Q: The target is the ATP-cone domain of the transcriptional repressor NrdR from Cereibacter sphaeroides, and the binder is a nanobody.

Target: LVVIKSSGKREDFDRTKLERSIRIAMQKRPIEPERIDQMISGIVRRLESLGDTDIPSKVIGEIVMESLARIDTVAYVRFASVYKNFQAADD

Starting nanobody: EVQLVESGGGLVQPGGSLRLSCAASGFTISDSINAWYRQAPGKGRELVAGIYEKGDPDYADSVKGRFTISRDNAKNTLYLQMNSLRPEDTAVYYCAAFLQGVPLSSRLTDYWGQGTLVTVSS

Predicted starting complex, target first:
């Protein structure tokens, strides 16, 4: 799975980095750890279902933000900074 | 047209205080979720403080007890009171607002200011 940055740069998808970013956004939130795990797994499955095409980093950010918006607005606002970093050339 | 304009940045000594302002136009600030973010040189943008629709605040651990987020609905303005400033607080500070998006989207629509520089140095 390859990610295309807004600069056009191509990188391998780093699931561990994504998971860590989400968990930081969820830190100290009153959300069951199992629900966080389920959300992360659902995001990864959704990304994998995009098939053989390379994935723009913006699309990854949009999927995460969409998922967070349904679960916890505070985590959504916290993750918005990470989403902005995904739009930068060298996040 | 939605606009957010930050002001109040500047040079300040360690231990000093600054108050940042973010004037909102094109929407009613109390109808949105508002936040301050900062970006230090060579680092990613990070959340500093958020204030949600009911006025409840959230703070990054690094600023808790020193910074206070607030808004003045009559002036349609978001504030960040920064006390006991440290050199590590040096950054460009950004105001952001998150409004309910179009009906077909589960995402909030985000608007960002252009930033105001805060430098904490002797």

Where do they meet?

A: At a mostly helical target surface from Glu66 to Asn85, plus loop residues Lys28 and Arg29. Numbering is sequential along each chain, with no antibody scheme. All structures and binding outcomes here are computed predictions, not measurements.

Q: What do F98H, L104Y and L108F do in the binder's CDR3 loop? Phe98 rests on target Tyr76, Val77 and Ala80, Leu108 meets Tyr76, and Leu104 has no steady partner.

A: Predicted binding hardly changes, so the starting design stays. His98 keeps Tyr76 and Val77, while Phe108 adds target Ala69 but loses a backbone hydrogen bond to Tyr76. Gains and losses may cancel.

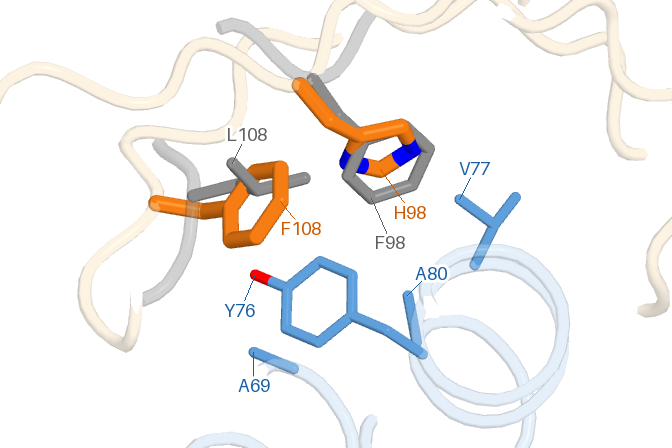
F98H and L108F, with old side chains gray, new ones orange, and target Ala69, Tyr76, Val77 and Ala80 blue. Throughout, dashed lines are the polar contacts of just the one model drawn; some don't hold up in repeat predictions, and the text doesn't count them.

Q: What about S32N, Y52V and D56E? Of the three, only Tyr52, in CDR2, touches the target, at Thr73, Val74 and Val77.

A: This design is predicted to bind worse and is dropped. It has no reliable pose, so contacts cannot say why.

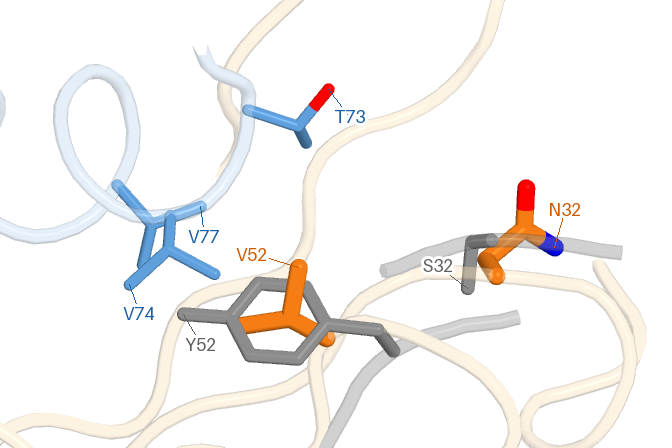
Y52V and S32N with target Thr73, Val74 and Val77.

Q: And Y52V and D56E with Q100R and L104G, at two CDR3 positions lacking steady contacts?

A: The combination is expected to help and becomes the best design so far. Val52 keeps target Thr73 and Val74, Arg100 grazes Ala69 and Thr73, and binder Tyr37 gains Ala80. A small nonpolar residue seems sufficient at 52, though no single mutation can be credited.

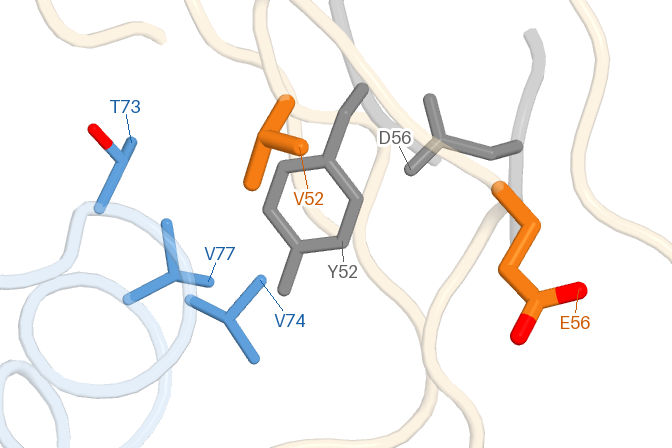
Y52V and D56E with target Thr73, Val74 and Val77.

Q: Ala35, in CDR1, just brushes target Val77. How does A35L fare?

A: It is predicted to bind far worse and is discarded. No dependable pose emerges, perhaps because leucine needs more room than this spot offers.

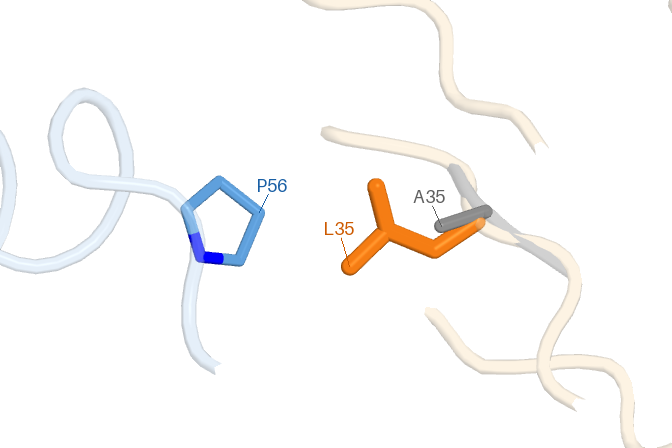
A35L with target Pro56, the old binder overlaid on the new pose.

Q: What does K54N do, at a CDR2 position with no steady target contact?

A: It is expected to help slightly and is kept. Asn54 has no partner either, but binder Glu56 gains a salt bridge to target Arg29, and binder Ser106 meets Glu66. Removing a nearby positive charge may free Glu56 to pair.

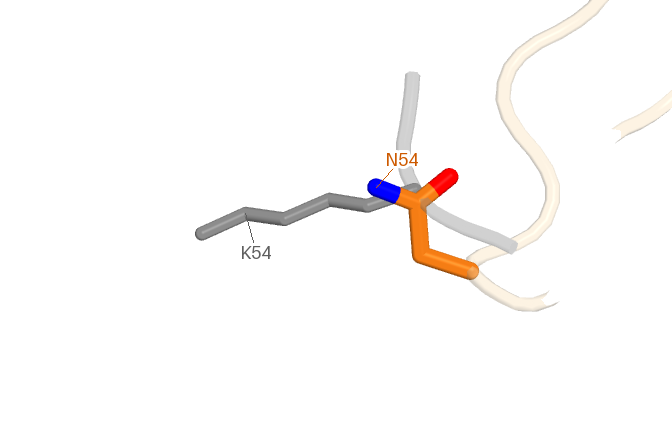
K54N, with no target residue near enough to draw.

Q: Asp58, in CDR2, touches target Val74 and forms a salt bridge with Arg78. What follows from D58W?

A: Predicted binding is far worse, so Asp58 stays. The binder's placement becomes uncertain, plausibly because a bulky neutral ring cannot replace the carboxylate that pairs with arginine.

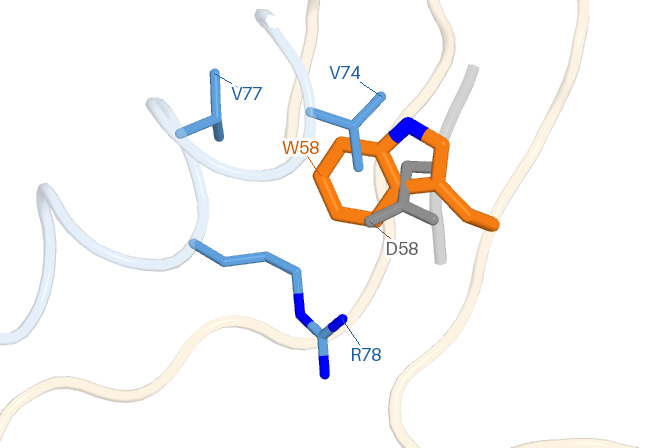
D58W with target Val74, Val77 and Arg78.

Q: How about G101P, where the CDR3 glycine has no lasting contact?

A: It makes little predicted difference and is not adopted. Pro101 finds no partner, though binder Arg107 regains contact with target Glu66. The loop apparently tolerates a stiffer backbone here.

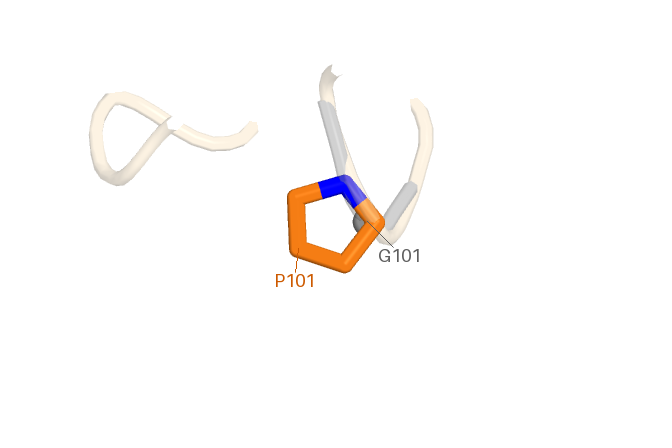
G101P, with no target residue within drawing range.

Q: Binder Ser106 lies against target Glu66 and Arg70. What does S106G do?

A: Binding is predicted to be about the same, and serine stays. Gly106 only skims target Met65, Glu66, Ala69 and Arg70, suggesting the serine side chain contributes little.

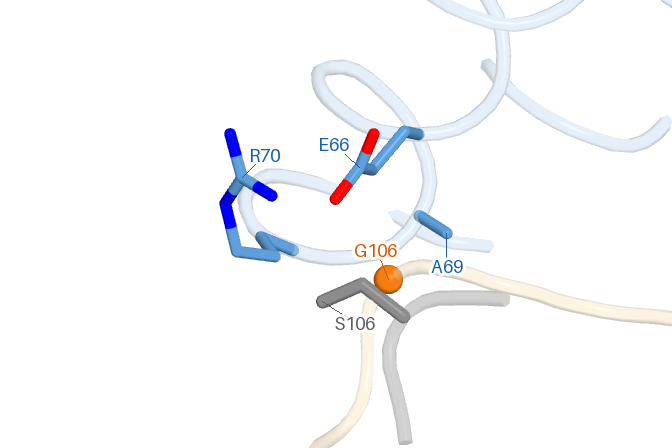
S106G with target Glu66, Ala69 and Arg70.

Q: And S32N, G104S and L108F? Here only Leu108 contacts the target, at Tyr76.

A: Together they are expected to hurt slightly and are left out. Phe108 keeps Tyr76 and adds Ala69, while binder Ser106 loses target Glu66. These small shifts do not identify a cause.

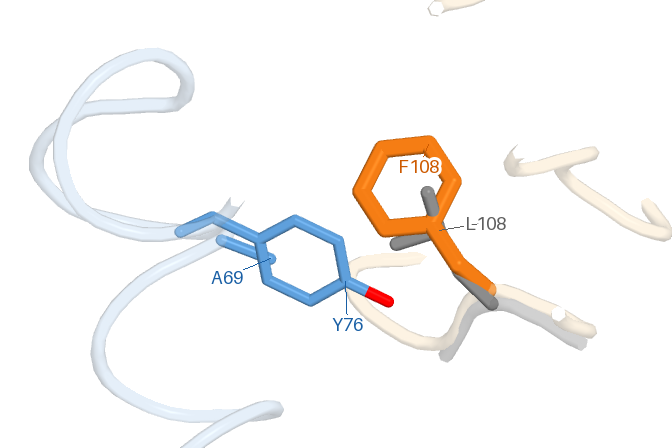
L108F with target Ala69 and Tyr76.

Q: What about F98Y, S106G, L108F and D110A, all in CDR3? Phe98 touches target Tyr76 and Ala80, Ser106 meets Glu66 and Arg70, Leu108 meets Tyr76, and Asp110 forms a salt bridge with Lys84.

A: The design is predicted to bind worse and is set aside. Tyr98 keeps its partners, but Ala110 gives up the salt bridge and touches target Gln87, and binder Tyr37 loses its hydrogen bond to the Val77 backbone. Those polar losses may be responsible, though the mutations' effects cannot be separated.

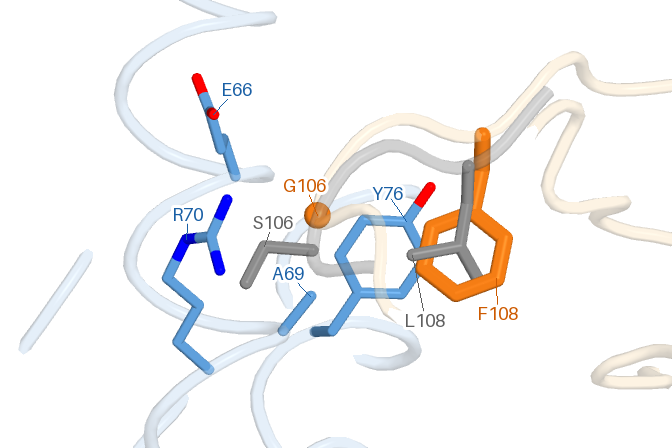
S106G and L108F with target Glu66, Ala69, Arg70 and Tyr76.

Q: Val52 sits against target Thr73 and Val74, Phe98 against Tyr76 and Ala80, and Ser106 against Glu66 and Arg70. How do V52F, F98K and S106Q fare?

A: They are expected to hurt greatly and are rejected. There is no trustworthy pose to inspect. Placing charged lysine against a nonpolar patch is one plausible cause, but it is not tested alone.

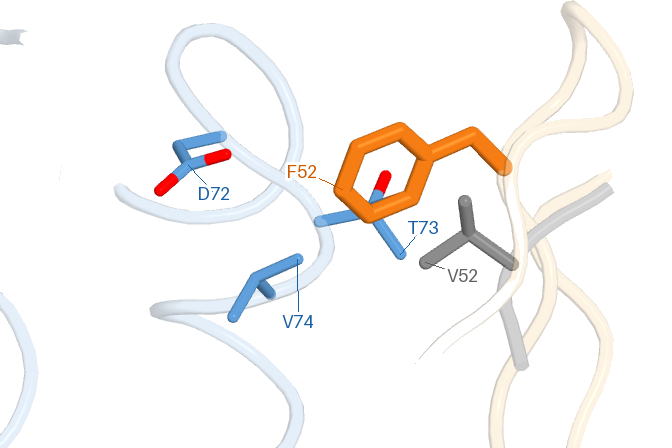
V52F with target Asp72, Thr73 and Val74.

Q: What of N34M, P57L and V102A, one in each CDR, none at a steady contact?

A: This set is predicted to bind better and becomes the best design so far. The new residues also lack steady partners, and binder Ser106 loses target Glu66, so contacts do not explain the gain. Loop shape might.

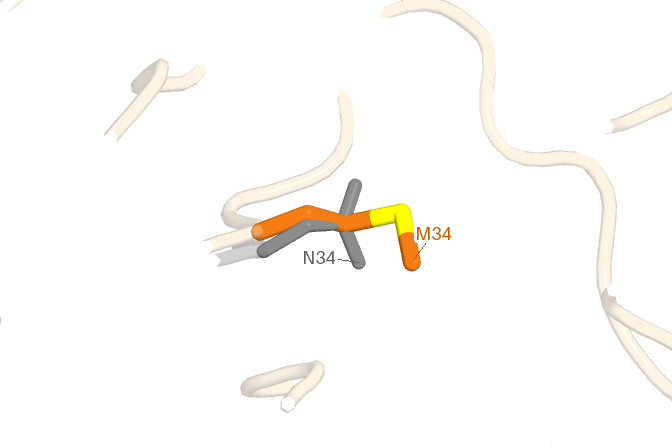
N34M, with no target residue close enough to show.

Q: And D31T and S32N in CDR1 with T109K in CDR3, again positions without steady contacts?

A: Predicted binding is essentially unchanged, so they are not carried forward. Binder Val52 gains target Val77 and Ser106 hydrogen-bonds to Glu66, but these additions seem to count for little.

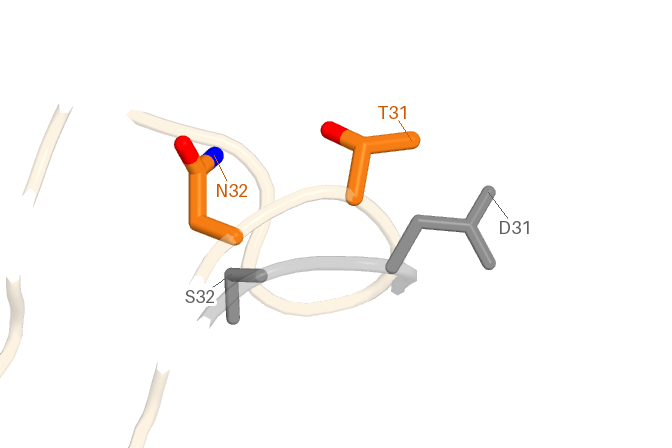
D31T and S32N, with no target residue near enough to draw.

Q: What do E56W, F98V and L108W do? Glu56 pairs with target Arg29 and touches Val74, Phe98 covers Tyr76, Val77 and Ala80, and Leu108 meets Tyr76.

A: The design is predicted to bind far worse and is dropped. With no credible pose, the lost charge, the lost ring at 98 and the added bulk all remain possible causes.

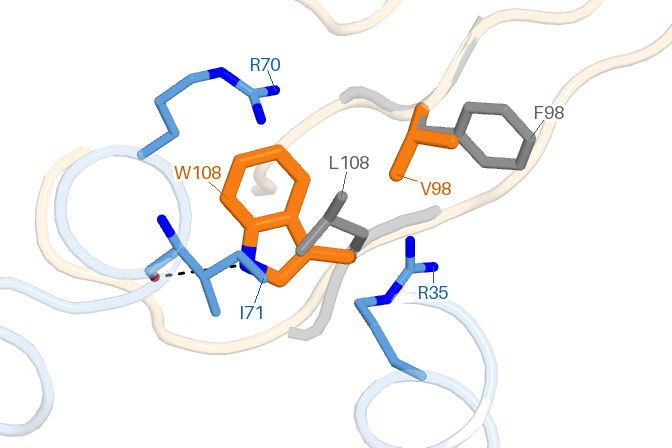
L108W and F98V with target Arg35, Arg70 and Ile71, the old binder overlaid on the new pose.

Q: Which design is best overall?

A: The one carrying N34M, Y52V, K54N, D56E, P57L, Q100R, V102A and L104G. It is predicted to bind far better than the start, with moderate confidence in the modelled interface.

Final nanobody: EVQLVESGGGLVQPGGSLRLSCAASGFTISDSIMAWYRQAPGKGRELVAGIVENGELDYADSVKGRFTISRDNAKNTLYLQMNSLRPEDTAVYYCAAFLRGAPGSSRLTDYWGQGTLVTVSS

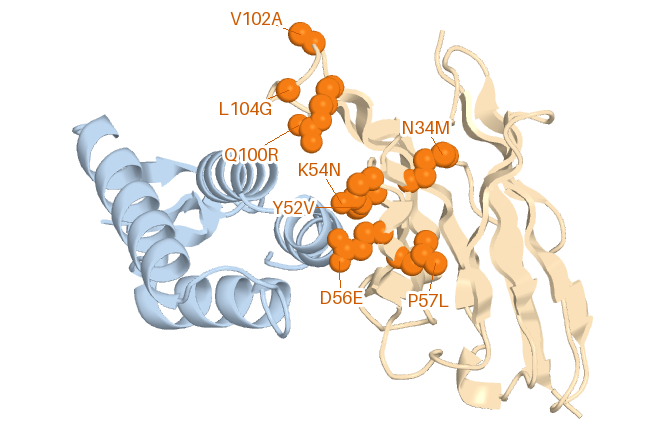
The final complex, with the target pale blue, the binder pale orange and mutated side chains as orange spheres.

Q: What does this target want from a binder?

A: The predictions favor nonpolar cover over target Thr73, Val74, Tyr76, Val77 and Ala80, supplied by binder Ile33, Tyr37, Leu47, Val52, Phe98 and Leu108. Tyr37 also hydrogen-bonds to the target backbone, and binder Trp112 rests on Lys84. Acidic side chains at binder 56 and 58 suit target Arg29 and Arg78, and neutral asparagine is slightly preferred to lysine at 54.

The clearest things to avoid are bulk at binder 35 and trading the acid at 58 for a large ring. Keeping an aromatic ring at 98 looks prudent, though that evidence comes only from combined mutations. Positions 101 and 106 appear more forgiving, and loop residues outside the contact surface can still improve predicted binding.